Substitutions in a nanobody against a Lachnospiraceae protein

The target was the dinitrogenase iron-molybdenum cofactor biosynthesis domain-containing protein from Lachnospiraceae.

Target sequence: MSYRIAIGTIDGVEVTEHFGQGKSFQILEIDQQSDEIRLLGSIEVVHSEHCGSGHDENLIQEKIQAFLDWNVIAVIVKQIGPRSERMVTKNGIEVLVFSGKIADGLDKIKKFYKRRIF

Starting nanobody, numbered sequentially along the chain: EVQLVESGGGLVQPGGSLRLSCAASGSGSRFLIMAWYRQAPGKGRELVAGILGDIIEYYADSVKGRFTISRDNAKNTLYLQMNSLRPEDTAVYYCAFFGFLGSIDDEEEYWGQGTLVTVSS

This is the structural model for those sequences.
Amino acid sequence: MSYRIAIGTIDGVEVTEHFGQGKSFQILEIDQQSDEIRLLGSIEVVHSEHCGSGHDENLIQEKIQAFLDWNVIAVIVKQIGPRSERMVTKNGIEVLVFSGKIADGLDKIKKFYKRRIF
Amino acid sequence: EVQLVESGGGLVQPGGSLRLSCAASGSGSRFLIMAWYRQAPGKGRELVAGILGDIIEYYADSVKGRFTISRDNAKNTLYLQMNSLRPEDTAVYYCAFFGFLGSIDDEEEYWGQGTLVTVSS
């Protein structure tokens, strides 16, 4: 069994992005059995051909749609505002706040699932 | 605080079916894992089935093809449809919800009190 997490990051090493203004996300897949982590792709919102200049809510919805398209179950960001969090969670995606190295955050997620789901 | 209440347990003959329900009340928190566990007399508690992030279903090998987990988001209720029941499915069944309180460092977990399922001739 595997699951997918979005990480707000510009460098691929640390969780760097605040959700509302963050434009760069990596999509990682974790294999529950092997604990192998694979980078599946990335999201870059700044150069979207799907959205003209617009309201912040349009950019937030674009991120959410990308997470849904990748079947992401959770997004890890440095910070998120209450409105954005409600919009994301309304779509069935959990928001996790974390600062630090991505590897450390992923270790916590892996242990959380392993303690409960094999 | 979230409160979980199971229902739907009972006595059933081998080959029969039961549907367990787990109603969640309290805060509108979201959870990364919603699951059913069971504990047979004299044995440890084991995972039966789970839903991860509303989209990924997991089943123990012993129940695959016989049990179906599902969720009704509008009613905030988790279900377990149990078909082709066997005597070895006899146990107290618990629902459990696991997640985080916003920060990845703040885990939360909630358990129901359990519902007894007895599969016997």

Every structure and outcome described here came from computation, and none was measured in an experiment.

The first mutant, L32R in CDR1, was predicted to bind worse than the starting nanobody, which remained the parent. The leucine had rested against target E94, L96 and F112. Arginine formed a salt bridge with target E94 and touched Y113, but gave up L96 and F112, while binder I104 lost its backbone hydrogen bond with target V97. The new charge pair probably did not repay the lost hydrophobic contact and the disturbance elsewhere.

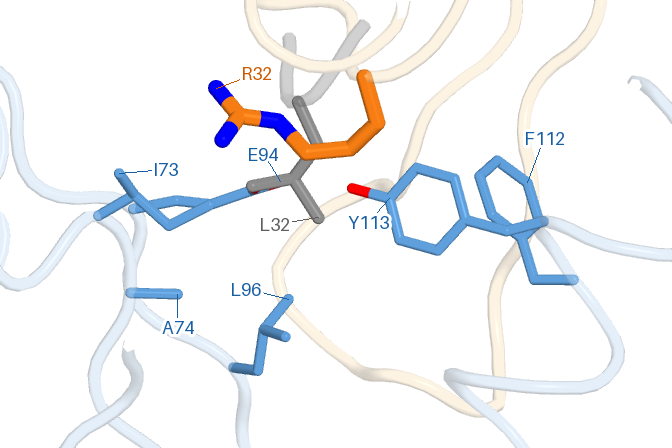
L32R near target E94, L96, F112 and Y113, with the old side chain in gray, the new one in orange and target residues in blue. Only one of the repeated predictions is pictured each time, with dashes for its possible hydrogen bonds; the text follows the consensus of the predictions, so the two can differ.

Computed binding went down with I104F in CDR3. The isoleucine had sat among target L96, F98, G105, K108 and I109, with its backbone hydrogen-bonded to that of target V97. Phenylalanine reached the same largely hydrophobic patch but lost the bond, suggesting that the rigid ring could fit only by displacing the backbone.

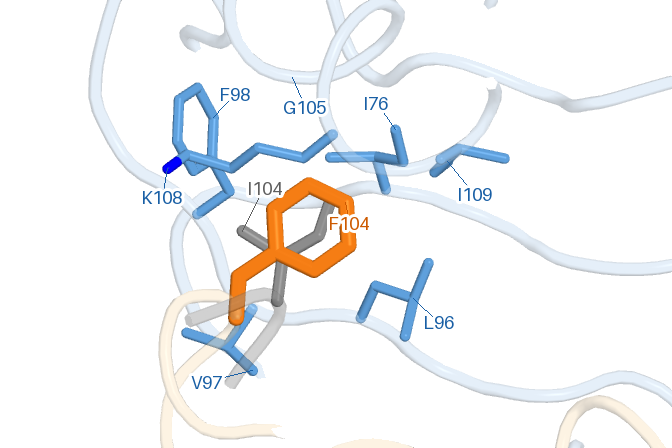
I104F among target L96, V97, F98, K108 and I109.

R30H+G99M+G102V, spanning CDR1 and CDR3, was predicted to be harmful. Binder R30 had hydrogen-bonded to the backbone of target T89 and G92, whereas the shorter histidine only lay against T89 and E94. Methionine, like the glycine before it, merely grazed target F112. At binder position 102, valine lost the backbone hydrogen bond with target V97, and the salt bridge from binder E109 to target R116 also disappeared. These polar losses may explain the result, though no single substitution could be blamed.

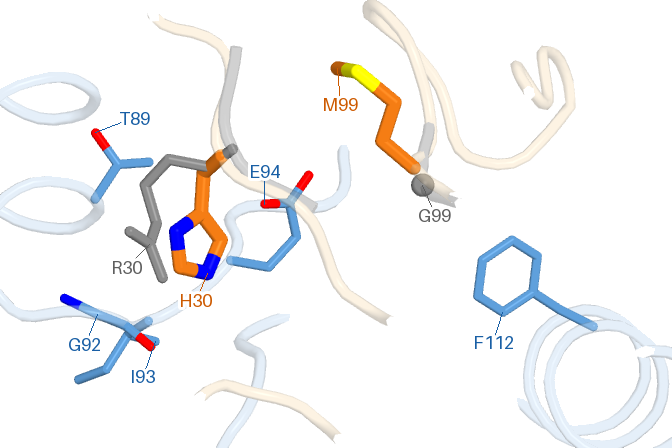
R30H and G99M with target T89, G92, E94 and F112.

S103W in CDR3 was predicted to weaken binding. Serine had hardly reached target V97, and tryptophan added packing against target V97 and F98. However, the neighboring binder residue I104 lost its backbone hydrogen bond with V97. As with I104F, a bulky ring seemed to disturb the way this loop lay along the target strand.

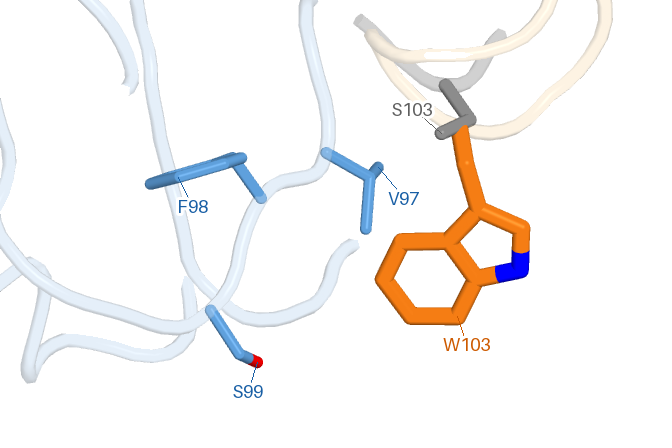
S103W beside target V97, F98 and S99.

The CDR3 mutant I104L was predicted to bind better and became the parent. Leucine kept the backbone hydrogen bond with target V97 and the contacts with L96, F98, G105 and I109, while exchanging K108 for I76. Leucine is the same size as isoleucine but branches farther from the backbone, which may have let it settle more comfortably between the target's strands and helix.

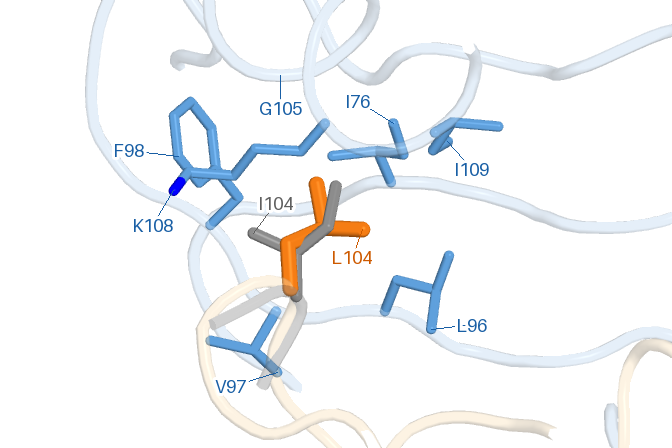
I104L among target I76, L96, F98, G105 and I109.

R30S+L32Y+Y58S, in CDR1 and CDR2, was predicted to be harmless but offered no clear gain, so it was not carried forward. Binder S30 replaced packing on target T89 and G92 with a hydrogen bond to the G92 backbone. Binder Y32 lost the leucine's contacts with target E94 and F112 without finding a stable partner, and position 58 shifted from target I117 to F118. Meanwhile, binder S29 engaged target E94 and binder F31 met target I73, so a rearranged CDR1 may have offset the losses.

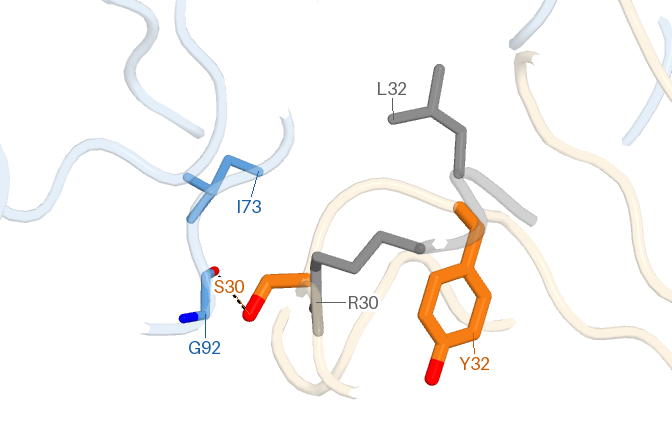
R30S and L32Y near target I73 and G92, with the old binder laid onto the new pose.

I33E in CDR1 was predicted to be very harmful. The isoleucine had nestled against target F112, Y113, R116 and I117. The mutant could not be placed reliably on the target, so its contacts were unknown. A likely explanation is the cost of burying a negative charge among mostly hydrophobic groups, even with an arginine nearby.

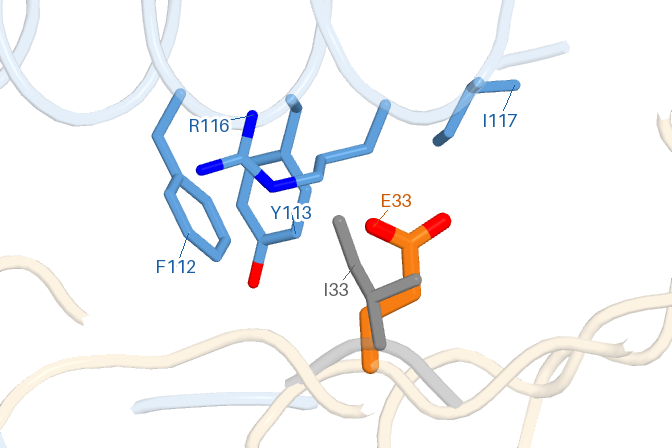
I33E with target F112, Y113, R116 and I117.

With R30Y in CDR1, computed binding went down. Tyrosine preserved the arginine's packing on target T89 and G92, reached E94 and hydrogen-bonded to the G92 backbone. Elsewhere, binder L52 left target I117 and picked up Y3 and I73. The contacts did not readily explain the decline, since locally they looked richer than before.

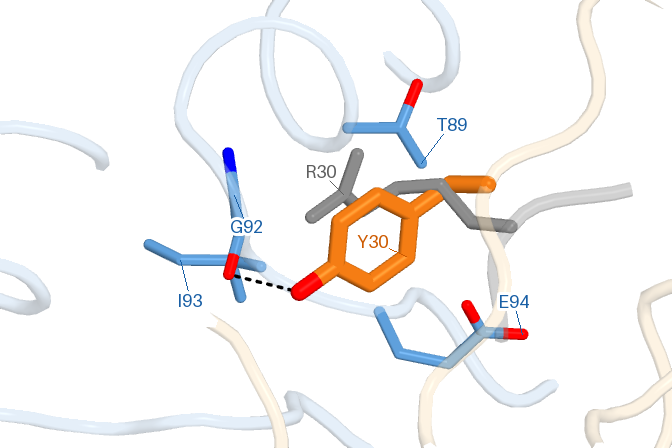
R30Y beside target T89, G92 and E94.

The CDR3 mutant F100I+G102P+E107R was predicted to bind far worse, and no dependable model of its complex emerged. In the parent, F100 had covered target L96 and F112, G102 had made a backbone hydrogen bond with target V97, and E107 had formed salt bridges with target R115 and R116. Isoleucine removes an aromatic surface, proline restricts the backbone and lacks an amide hydrogen, and arginine would face like charges. Any of these could have contributed.

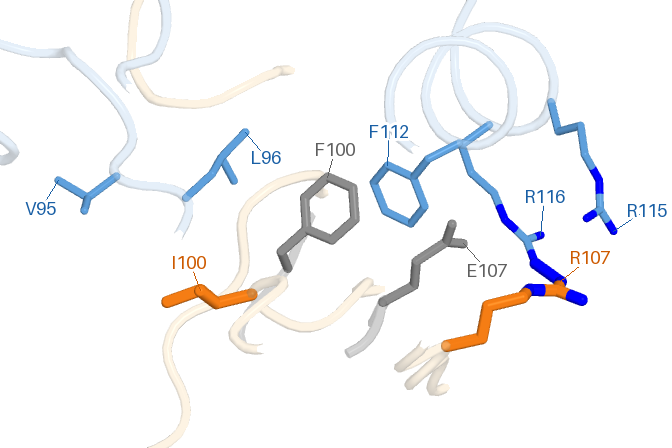
E107R and F100I with target L96, F112, R115 and R116.

I33L+L52I+S103T, with a substitution in each CDR, was predicted to strengthen binding, and this mutant became the parent. Binder L33 held on to target R116 and I117 but no longer reached F112 or Y113. Binder I52 met target M1, Y113 and I117 just as the leucine had, and T103, like the serine, only brushed target V97. Binder L104 gained target K108 while losing I76 and the backbone bond with V97. These contacts did not account for the improvement, which could be credited only to the three conservative substitutions together.

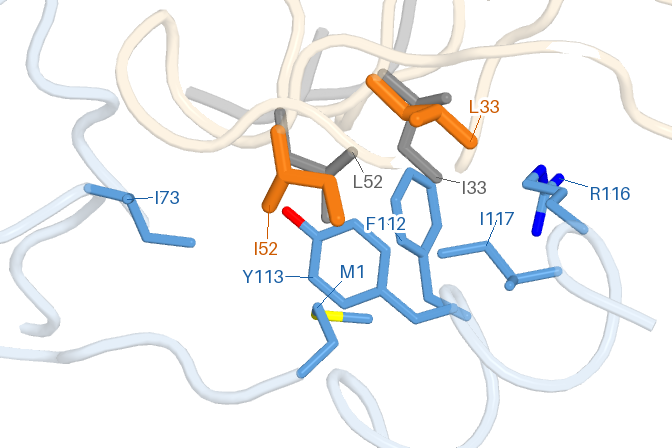
L52I and I33L near target M1, F112, Y113, R116 and I117.

Computed binding went down sharply for E57P+Y58N+F98G, in CDR2 and CDR3, and the mutant's position on the target was uncertain. Binder E57 had made no lasting contact, but Y58 had leaned on target M1 and I117, and binder F98 on target F112 and R116. Removing both rings plausibly stripped away useful packing, although proline and glycine could also have altered the loops' shapes.

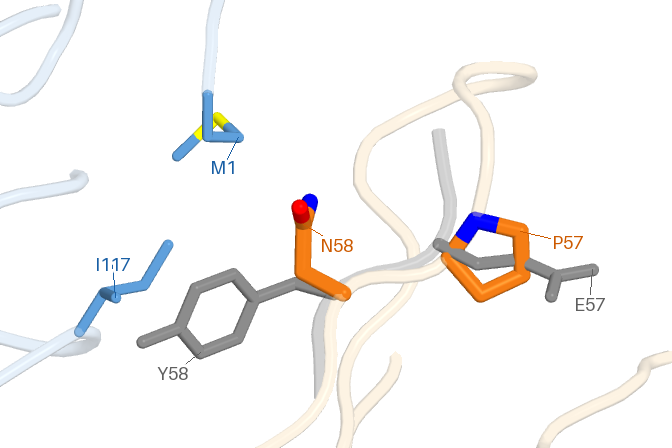
Y58N and E57P near target M1 and I117, with the mutant laid onto the parent's pose.

L32G in CDR1 was predicted to weaken binding greatly. The leucine had touched target E94 and F112, and its backbone had hydrogen-bonded to target Y113. Glycine retained only a glancing contact with E94, and binder I52 shifted from target M1 toward I73 and F118. Tyrosine had been tolerated here in a combined mutant without a stable contact, so lost packing may be only part of the cause. Glycine may also have made the loop too flexible.

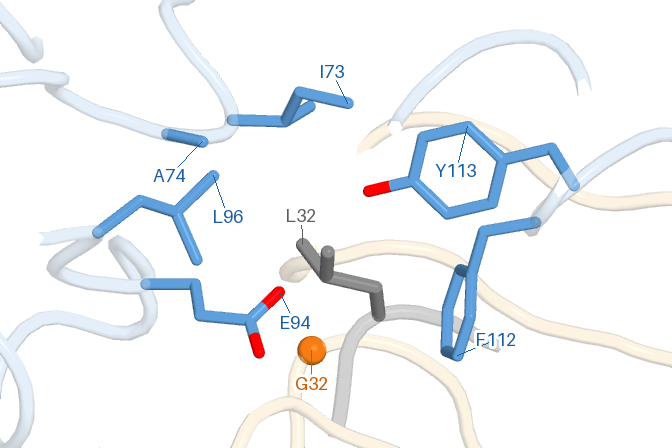
L32G with target E94, L96, F112 and Y113.

L32F+Y58F+L104V, spread across the three CDRs, was predicted to bind worse. Binder F32 kept the leucine's contacts and added packing on target A74, L96 and Y113, while F58 matched the tyrosine's contacts with target M1 and I117. The shorter valine at binder position 104 no longer reached target G105. It may have underfilled its site, or the ring at position 32 may have been crowded, but this mutant could not separate those possibilities.

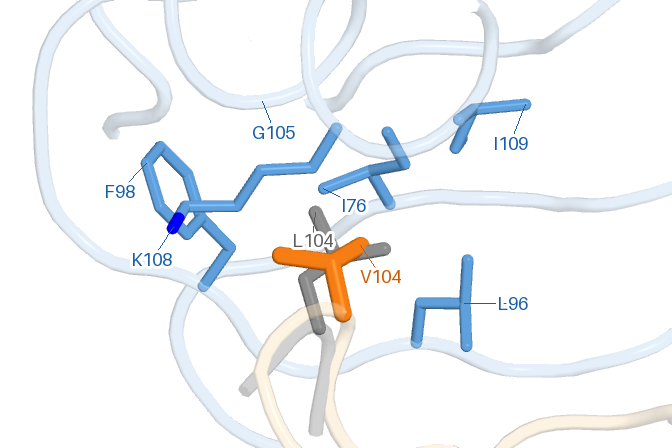
L104V among target L96, F98, G105, K108 and I109.

In CDR3, F100L was predicted to be harmful. Phenylalanine had spanned target L96 and F112, whereas leucine kept F112 and traded L96 for I109. Nearby, binder G102 lost its backbone hydrogen bond with target V97. The flat ring may therefore have helped hold the loop against the strand, a role that hydrophobicity alone did not seem to fill.

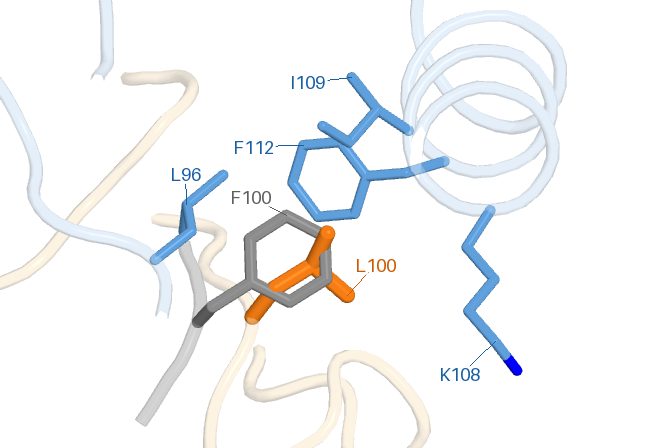
F100L near target L96, I109 and F112.

I52K+F98W+D105E, in CDR2 and CDR3, brought computed binding far down. At binder position 52, lysine kept target Y113 but left M1 and I117, hydrogen-bonding instead to target Q32 and the F118 backbone. Binder W98 still lay on target F112 and R116, and E105 preserved the salt bridge with target K108. However, binder Y37 lost its hydrogen bond to the target R116 backbone, and binder Y58 lost target I117. Disruption around I117 was a plausible cause, whether it came from the new charge or the added bulk.

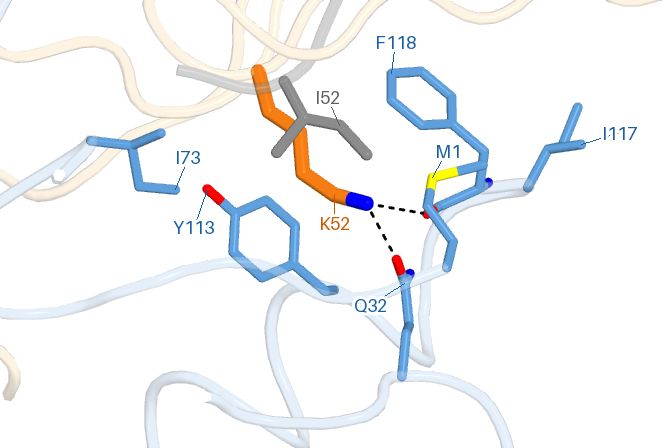
I52K with target M1, Q32, Y113, I117 and F118.

G28T in CDR1 left computed binding essentially unchanged, and the parent was retained. Neither glycine nor threonine made a persistent contact with the target, which probably explains the tolerance. Binder R30 lost its packing on target T89 at no evident cost.

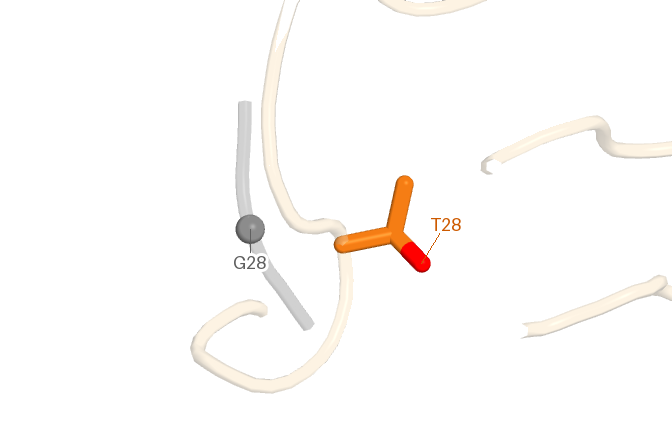
G28T, with no target residue close enough to be drawn.

G53V+I56T+D105A, in CDR2 and CDR3, was predicted to weaken binding. Valine made firmer contact with target I73 than glycine had, threonine touched target M1 where isoleucine had touched Y3, and binder I55 lost target N71. Alanine removed the salt bridge from binder D105 to target K108. Losing that charge pair may have mattered, but its effect was not isolated from the shifts in CDR2.

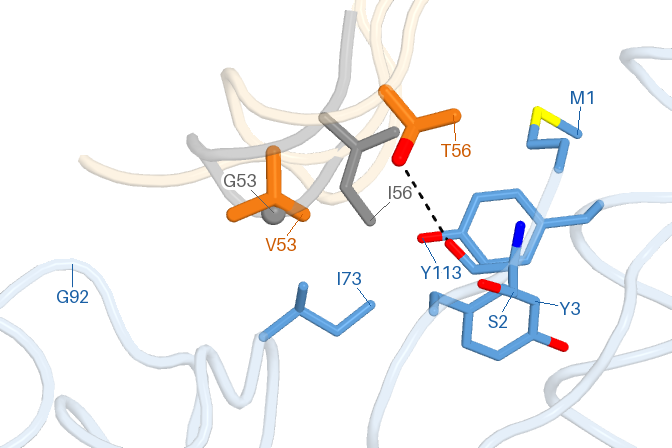
I56T and G53V near target M1, Y3 and I73.

The best design overall carried I33L+L52I+S103T+I104L. It was predicted to bind far better than the starting nanobody, and its interface was modelled with confidence.

Final sequence: EVQLVESGGGLVQPGGSLRLSCAASGSGSRFLLMAWYRQAPGKGRELVAGIIGDIIEYYADSVKGRFTISRDNAKNTLYLQMNSLRPEDTAVYYCAFFGFLGTLDDEEEYWGQGTLVTVSS

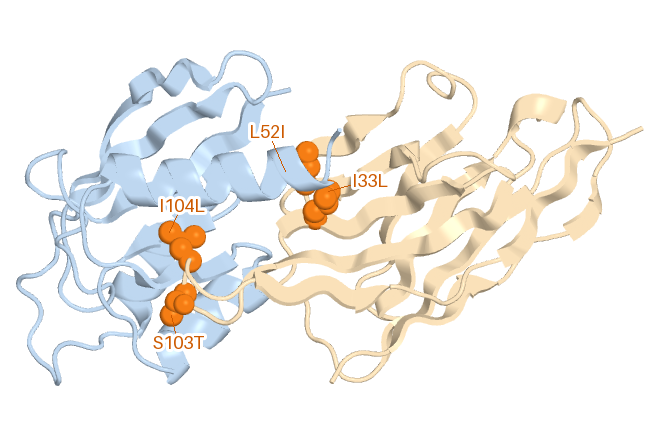
The whole final complex, with the target in pale blue, the binder in pale orange and side chains that differ from the start as orange spheres.

For this target, the predictions favored closely fitted hydrophobic side chains on two neighboring surfaces. Around target L96, F98, I109 and F112, they favored leucine at binder position 104 and phenylalanine at 100, with binder G102 pairing its backbone with target V97. Around target M1, Y113, R116 and I117, they favored binder L33 and I52, which arrived together with T103, flanked by the rings of binder Y58 and F98. At binder position 32, no tested replacement improved on leucine.

The favored design also kept acidic side chains opposite the target's basic helix, with binder D105 facing target K108, binder E107 facing target R115 and R116, and binder E109 facing R116. The binder's framework contributed as well, with Y37 bonding to the backbone of target R116 and L47 resting on target I117.

The predictions argued against arginine or glycine at binder position 32, glutamate at 33, and bulky rings at 30, 103 or 104. Combinations that removed interface aromatics, put lysine at binder position 52, or removed or reversed the acidic charges also fared poorly. Computed binding rose through small changes of shape that preserved side-chain chemistry, and extra contacts alone were an unreliable guide.